Side-chain substitutions in a nanobody directed at a helix-turn-helix protein

A tryptophan lay one helical turn from a phenylalanine on the target, a helix-turn-helix protein from Actinomycetes, and together they formed an aromatic patch bordered by acidic side chains. A nanobody was modelled against this surface and altered in successive trials. All structures and outcomes were computed, and the judgements of binding rested on predicted interface quality without experimental support.

The target sequence was: MNLSDLKTSAQVHDEQRHDPEFRSEWDRTAFANDVALRILRYRQEHGLTQAGLAREVGMTQSVIARLESGDQPPSIATLVKLSKGTGMDFNIKVSGGAVEFIAA

The starting nanobody was: QLQLVETGGGLVKPGGSLRLSCVVSGFPLRLFFMAWVRQAPGKELEWVSTINGKSGKPYYEDSVRGRFTISTDNAKNTLYLQMSSLKPEDTAVYYCARVDYYSSTGTISYDPWGQGTQVTVSS

Modelled complex:
């Protein structure tokens, strides 16, 4: 039994507070945040520092730190380096002015 | 392993104050929108407040605006809800949760959830 099974994901009434600004903020940041999380998890699983991961993927430590911050989405070239050095696969969709990961 | 642990609930008289805490493990809360959701006895889950973990921009349900304040401490990876001017209708189990949004459907959902902390406002 996982945590989602222990707590109902019952529909929560949320219409009162959702507005276009929330959606715009979400769409702008979600891709960068997801990449940041993947990198953080990879480092933790492999016992790596930011500098250690940077060496493995051919980047500087400062680039890894910037990616983990989630402040800006990575370039395609950056995703290729990450994939090559870590074996991560990135399935992405660009539509409606937004970038998102596609579940396999 | 993802874990959210709420604390700070208790019994308080009308007009009183409580501060709820939610300690987050397994992900950095600054990369997510985080929410407080509550369930009163016999009632549906109600959204209370959301915060953008990075910017600190808060959103509030109308009935708590001006009385509740959501905040974060990124160094402690902890989400807070400061509740003031509490009323009997605020009695509920309060959960913290991570917000998920599905841009393809425009749907908001909450996963994972904490175990909840009871708040009781009574004379």
């Amino acid at each position: 039994m996982n945590l989602s099974d222990l707590k109902t994901s019952a529909q929560v009434h949320d219409e009162q507070r959702h507005d276009p600004e929330f959606r715009s903020e979400w769409d702008r940041t979600a891709f960068a945040n997801d990449v940041a999380l993947r990198i953080l998890r990879y480092r933790q699983e492999h016992g790596l520092t930011q500098a250690g991961l940077a060496r493995e993927v051919g980047m500087t430590q400062s680039v890894i730190a910037r990616l983990e911050s989630g402040d800006q989405p990575p370039s395609i070239a950056t995703l290729v380096k990450l994939s090559k050095g870590t074996g991560m696969d990135f399935n992405i969709k660009v539509s409606g002015g937004a970038v998102e990961f596609i579940a396999a | 392993q993802l874990q959210l642990v709420e604390t700070g609930g208790g019994l308080v008289k009308p007009g009183g104050s409580l501060r709820l805490s939610c300690v987050v493990s397994g992900f950095p809360l600054r990369l997510f929108f985080m929410a407080w959701v509550r369930q009163a006895p016999g009632k549906e889950l109600e959204w209370v407040s959301t915060i953008n973990g990075k910017s600190g921009k808060p959103y509030y349900e109308d009935s708590v605006r001006g009385r509740f304040t959501i905040s974060t401490d990124n160094a402690k990876n902890t989400l807070y809800l400061q509740m003031s001017s509490l009323k009997p209708e605020d009695t509920a189990v309060y959960y913290c949760a991570r917000v998920d949004y599905y841009s393809s459907t425009g749907t908001i959902s909450y996963d994972p959830w904490g175990q909840g902390t009871q708040v009781t406002v009574s004379s």

Each trial was built on the best design so far, initially the starting nanobody, and compared with it. Target residues are labelled as such, and all others belong to the binder.

Trial 1 introduced L31W/S103Q. In CDR1, L31 rested against target N33 and A36, while S103 in CDR3 hydrogen-bonded to target E100. Given these substitutions, the nanobody was predicted to bind worse. It could not be placed reliably, so its new contacts were unknown. An indole may have been too bulky for the leucine's place against the helix, although the glutamine could also have contributed.

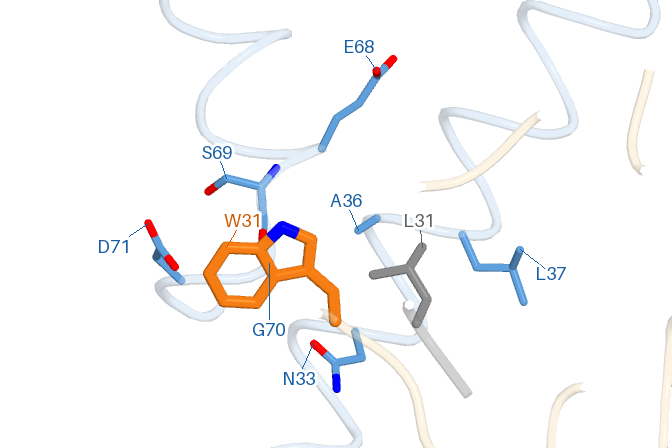
L31W is shown with the old side chain in gray, the new one in orange and target residues, including N33, A36 and L37, in blue. Only one of the repeated predictions is pictured each time, with dashes for its possible hydrogen bonds; a bond that most other predictions lack is treated as absent in the text.

Trial 2 combined N52L/K54V/Y110F. In CDR2, N52 hydrogen-bonded to target E25, and K54 made polar contacts with target N33, S69 and D71. Y110 in CDR3 touched target V12 and hydrogen-bonded to target D14. Checked in silico, the combination looked like a severe downgrade. No dependable pose emerged. All three side chains had lost their hydrogen-bonding groups, which together may have been too costly on an acidic surface.

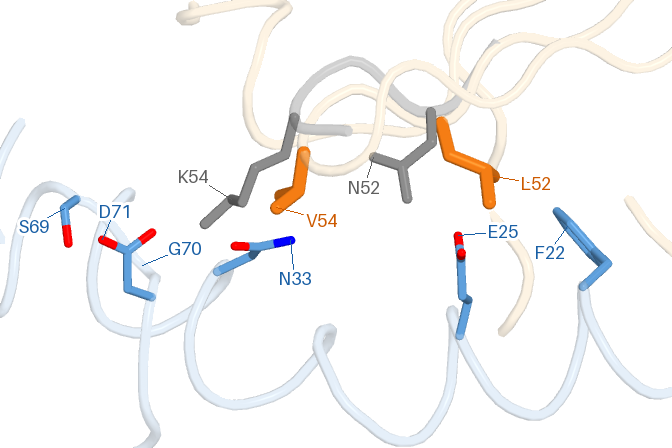
K54V and N52L are laid onto the earlier pose near target E25, N33 and D71.

Trial 3 made F33E/K54H/S103N. F33 in CDR1 lay against target F22, E25 and W26, while K54 and S103 held the polar contacts already described. With these substitutions in place, the target was engaged less well in the model. The pose was uncertain, but a glutamate would plausibly be ill suited to a site between aromatic rings and another carboxylate.

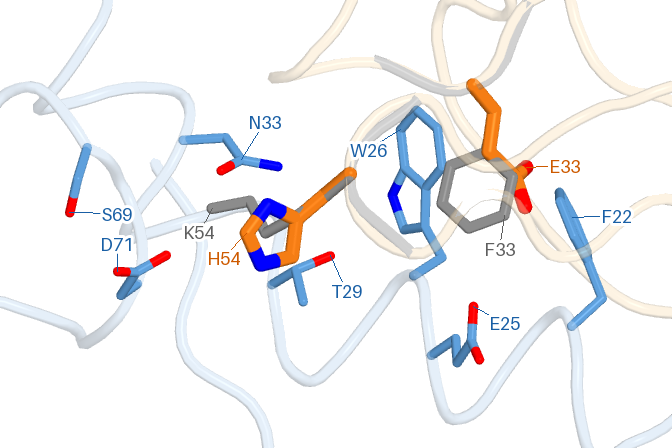
K54H and F33E are laid onto the earlier pose near target F22, E25, W26 and D71.

Trial 4 tested N52H/Y101W/I108N. N52 bonded to target E25; in CDR3, Y101 leaned on target F22, R23 and W26, and I108 grazed target D14 and F22. The set was predicted to be detrimental to binding. Without a trustworthy structure, the effect of the larger ring could not be separated from those of the two polar replacements.

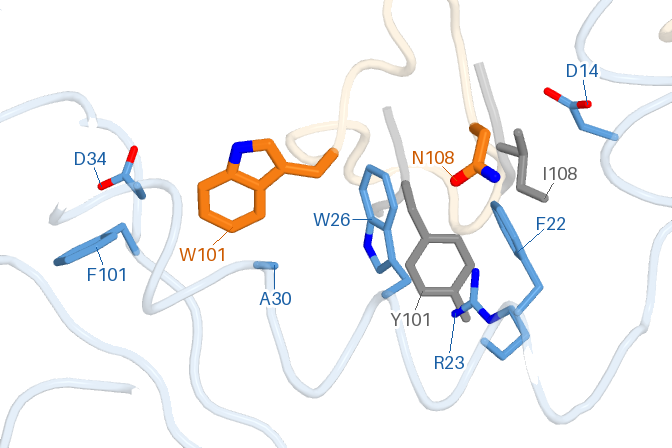
Y101W and I108N appear with target D14, F22, R23 and W26.

Trial 5 applied L31V/F33E/D111T, altering the CDR1 contacts with target A36 and the aromatic patch, along with a CDR3 aspartate that had no consistent partner. Against the best design so far, the variant was expected to bind far worse. Its placement was unresolved. This second setback involving F33E suggested a need for the phenyl ring, though neither trial isolated it.

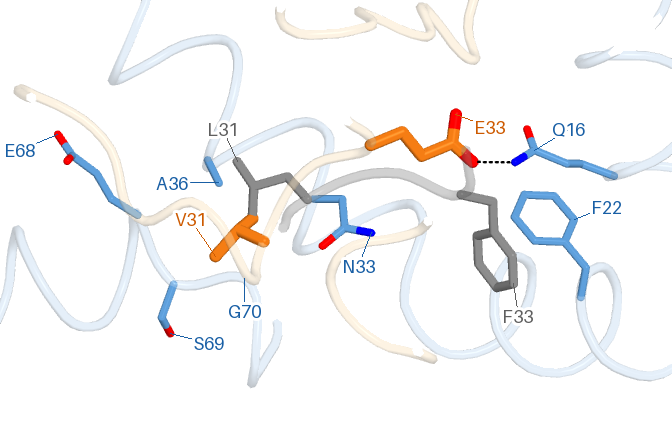
L31V and F33E appear with target F22, N33 and A36.

Trial 6 introduced P28R/R30L/Y59N. In CDR1, P28 brushed target L37 and L40, and R30 hydrogen-bonded to the backbone of target E68 and S69. Y59 in CDR2 lay against target F22. Modelled binding dropped sharply, and no clear pose was found. Leucine could not reproduce arginine's side-chain hydrogen bonds, nor asparagine the tyrosine's broad face, so separate parts of the interface may have weakened together.

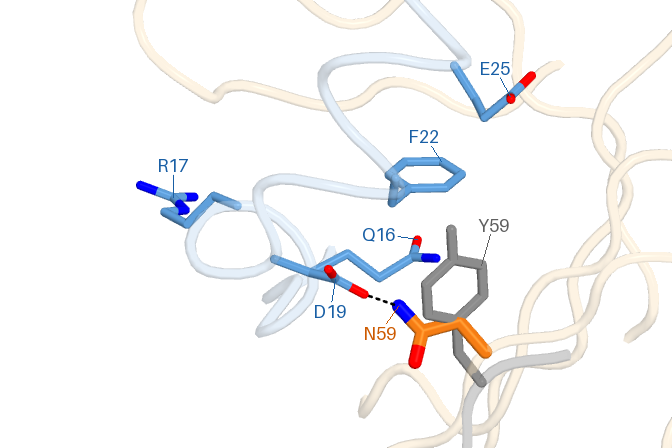
Y59N appears with target D19, F22 and E25.

Trial 7 made L31T/K54L/Y110K, at positions that contacted target A36, D71 and V12, respectively, among others. A nanobody so altered was predicted to bind much worse. Its contacts could not be established, but polar side chains at positions 31 and 110 probably made poor partners for the target's alanine and valine.

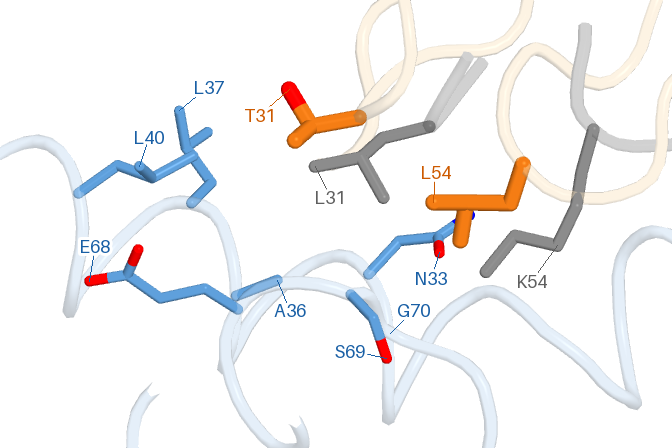
K54L and L31T appear with target N33, A36, L37 and S69.

Trial 8 tested F33M/Y59L/Y101W, replacing aromatic residues that all touched target F22. In silico, this looked like a downgrade, and the binding geometry remained in doubt. Since every replacement was hydrophobic, the patch seemed to require particular shapes as well as nonpolar surface.

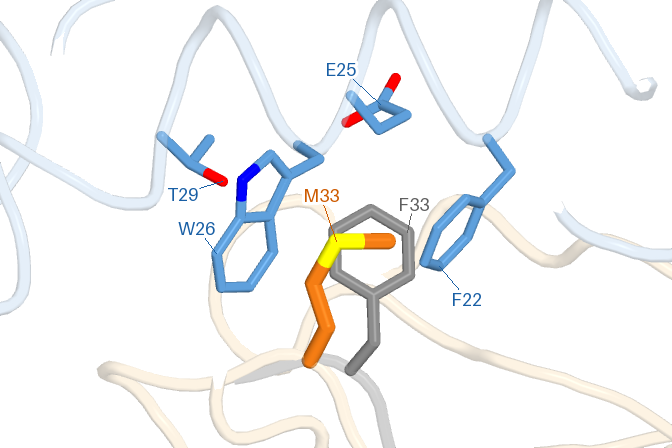
F33M appears with target F22, E25, W26 and T29.

Trial 9 applied N52L/I108Y to the asparagine bonded to target E25 and the isoleucine that skimmed target D14 and F22. In the model, the target was engaged about as well as before, and the pair was not retained. In a shifted pose, L52 rested on target E25, while Y108 met target H13, R23 and W26, with hydrogen bonds to the first two. Framework contacts from L45 and W47 to target V12 and D14 disappeared, perhaps cancelling the gains.

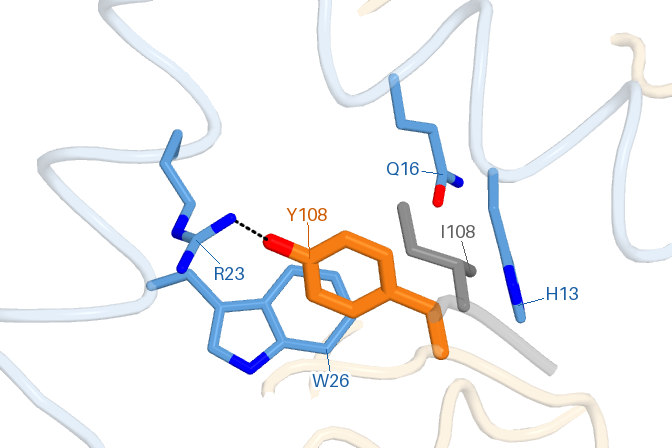
I108Y appears with target H13, R23 and W26, with the old binder laid onto the new pose.

Trial 10 introduced K54E/S103A. The lysine formed a salt bridge with target D71, and the serine bonded to target E100. The pair was predicted to be roughly neutral for binding and was not kept. E54 lay near the like charges of target E25 and D71 but found a salt bridge with target R28, which may have compensated. A103 made only glancing contacts, suggesting that the serine's hydrogen bond was dispensable.

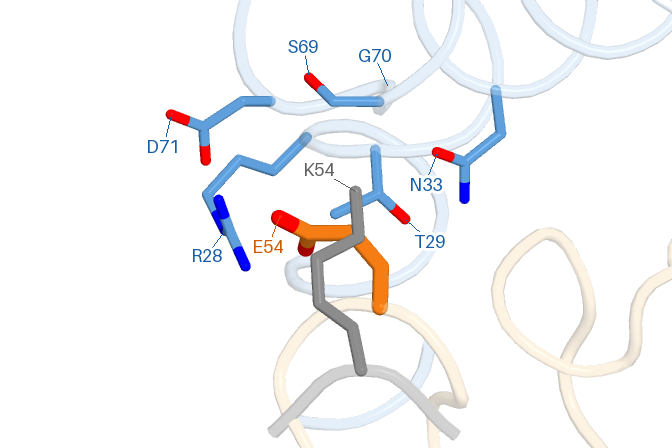
K54E appears with target R28, N33 and D71.

Trial 11 combined N52S/D100G/T107W. N52 bonded to target E25; in CDR3, D100 scarcely reached target W26, and T107 had no regular partner. Compared with the best design so far, the variant was computed to bind better, and all three substitutions were carried forward. S52 preserved the hydrogen bond, G100 remained marginal, and W107 settled against target S9 and A10. Y102 gained contacts with target R17 and F22, while Y101 lost target R23 and K54 lost its bond to target S69. The added indole surface and a more flexible loop were both plausible causes.

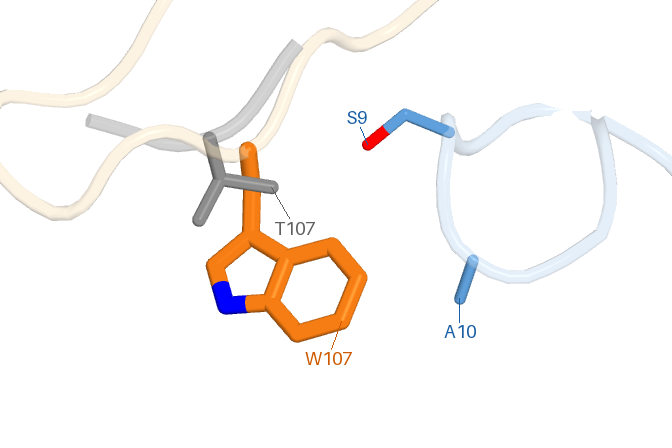
T107W appears with target S9 and A10.

Trial 12 made G100W/Y110N. G100 lay at the edge of target W26, whereas Y110 covered target V12, bonded to target D14 and shared a backbone hydrogen bond with target K7. Binding fell, according to the model. W100 still hardly reached the target tryptophan, and N110 touched target S9 in place of the tyrosine's partners. Framework L45 and W47 also lost their backbone bonds to target H13. Removal of the tyrosine seemed the likelier cause, though it was not tested alone.

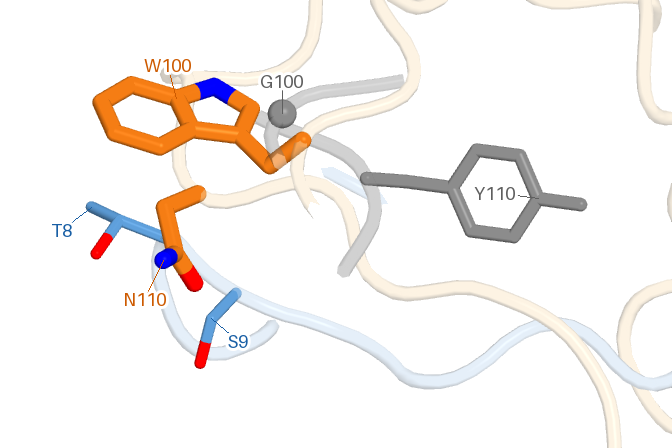
Y110N and G100W appear with target T8 and S9, with the old binder laid onto the new pose.

Trial 13 tested F32L/K54R. F32 in CDR1 rested on target L37, and K54 now hydrogen-bonded to target N33 and the backbone of target G70. Given this pair, the nanobody was expected to bind far better, and both substitutions were carried forward. L32 kept the contact with target L37. R54 retained the lysine's bonds, lay against target G70, and added a bond to the backbone of target S69 and a salt bridge with target D71. Nearby, F27 gained target L37 and L40 and G26 bonded to target Q44, although R30 and L31 each lost a hydrogen bond. The broad guanidinium group probably suited the target loop, and the smaller leucine may have let CDR1 settle along the helix, but their shares could not be separated.

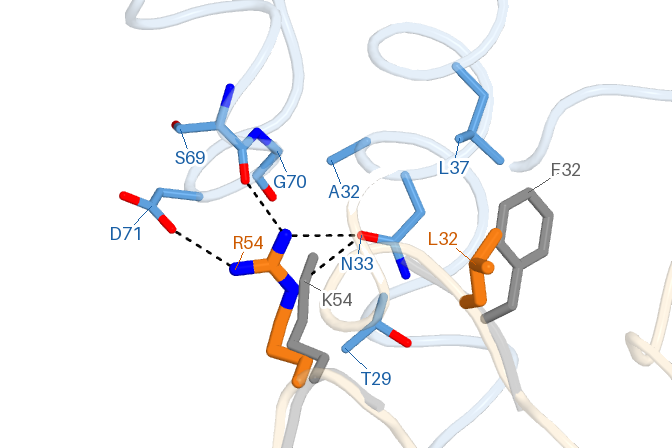
K54R and F32L appear with target N33, L37, S69, G70 and D71.

Trial 14 introduced R30K/L31D. R30 now bonded to the backbone of target S69 and paired with target D71, while L31 lay across target N33, A36 and L37. Checked computationally, the pair looked like a major downgrade. The pose moved, K30 had no lasting contact, and D31 made only a backbone hydrogen bond to target N33. Neighbouring CDR1 contacts were also lost, suggesting that the loop had been loosened from both of its footholds.

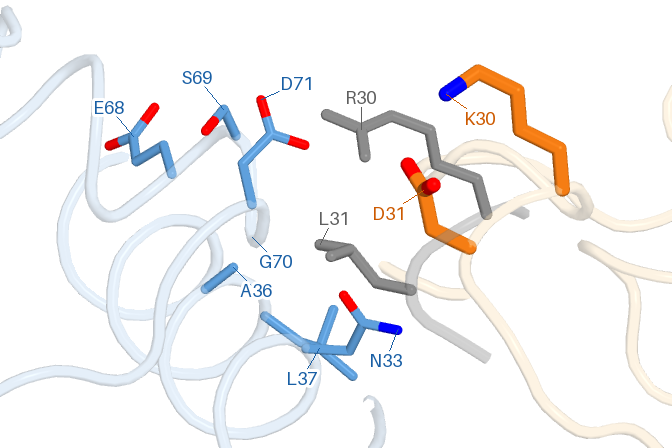
L31D and R30K appear with target N33, A36, L37, S69 and D71.

Trial 15 applied G26N/R30K, changing the CDR1 glycine whose backbone bonded to target Q44 and the arginine that held target S69 and D71. With these in place, predicted engagement of the target was worse. N26 kept the backbone bond, but K30 only grazed the arginine's partners, and the framework bonds to target H13 were lost. Positive charge alone therefore seemed insufficient at position 30. The steeper decline in trial 14 hinted that L31D had carried a cost of its own.

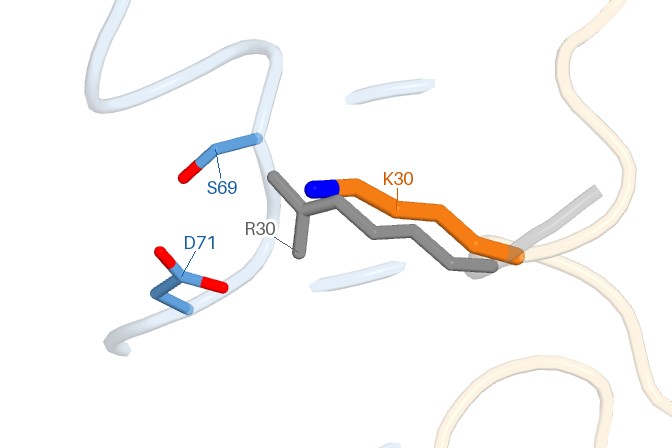
R30K appears with target S69 and D71.

Trial 16 combined L32Y/F33L/G106I. L32 touched target L37, F33 sat on the aromatic patch, and G106 in CDR3 just reached target R17. The set was predicted to be strongly detrimental to binding. No credible pose was available to explain this, although renewed bulk at position 32 and loss of the ring at position 33 were both suspects consistent with earlier trials.

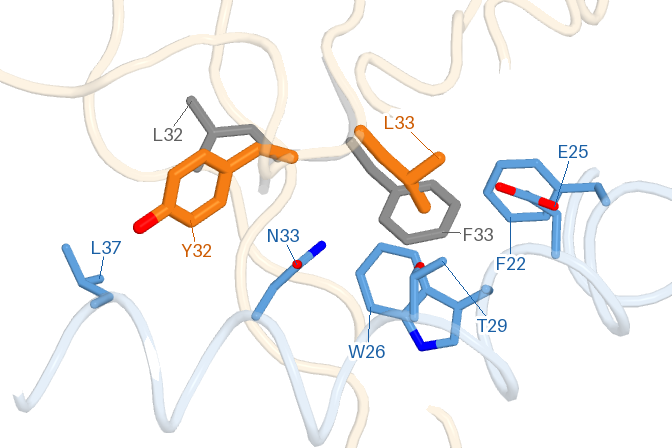
F33L and L32Y appear with target F22, E25, W26 and L37.

Trial 17 made L32A/R54G/I108Y. L32 contacted target L37, R54 linked target N33 to the target loop around G70, and I108 now lay against target Q16, R17 and F22. Relative to the best design so far, the variant was modelled to bind far worse. In an altered pose, A32 merely brushed target N33, G54 had no stable partner, and F27 lost target L40 and R41. Y108 touched target R17 and hydrogen-bonded to target W26. Because I108Y had been tolerated in trial 9, albeit in another background, the two truncations were the more probable cause.

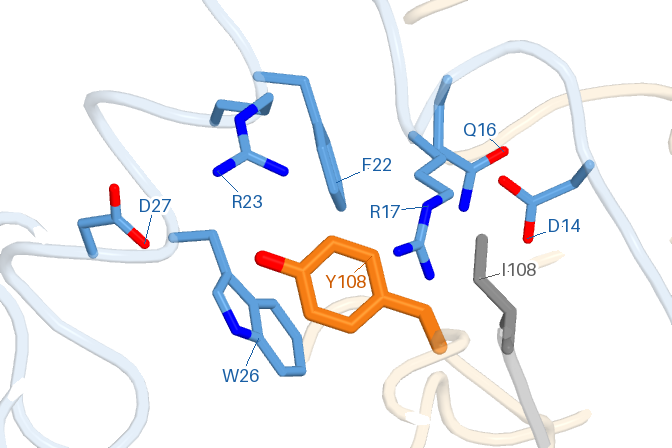
I108Y appears with target Q16, R17, F22 and W26.

The best design overall was that of trial 13, which carried F32L/N52S/K54R/D100G/T107W. Its interface was modelled with confidence, and it was predicted to bind far better than the starting nanobody.

Its sequence was: QLQLVETGGGLVKPGGSLRLSCVVSGFPLRLLFMAWVRQAPGKELEWVSTISGRSGKPYYEDSVRGRFTISTDNAKNTLYLQMSSLKPEDTAVYYCARVGYYSSTGWISYDPWGQGTQVTVSS

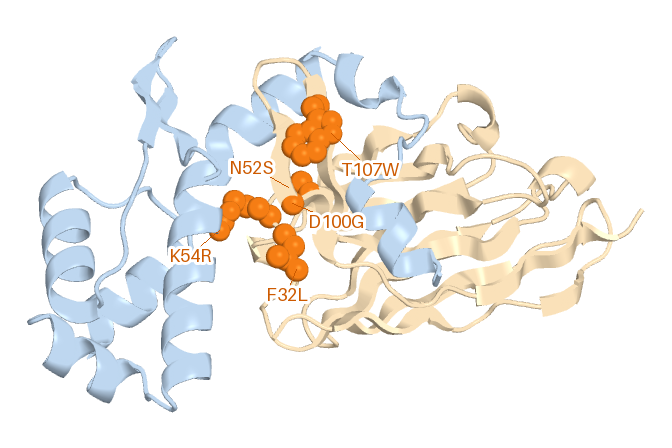
The whole final complex is shown with the target in pale blue, the binder in pale orange and the side chains that differ from the start as orange spheres.

Because substitutions always came in groups, preferences at single positions remained inferences. The predictions favored arginine at positions 30 and 54, where it could both hydrogen-bond to the target backbone and pair with target D71. Along the target helix from N33 to R41, they favored nonpolar contacts from F27, P28 and medium-sized leucines at positions 31 and 32. The patch around target F22 and W26 was best served by the rings of F33, Y59 and Y102, supported by I108. Toward the target's N-terminus, Y110 offered a ring for target V12 and a hydroxyl for target D14, alongside framework L45, W47 and W113. Serine at position 52, glycine at 100 and tryptophan at 107 were favored as a set. The predictions argued against combinations that put polar or very bulky residues at position 31, removed the ring at 33 or 59, replaced Y110, shortened R30 even to lysine, or stripped back the side chains at 32 and 54.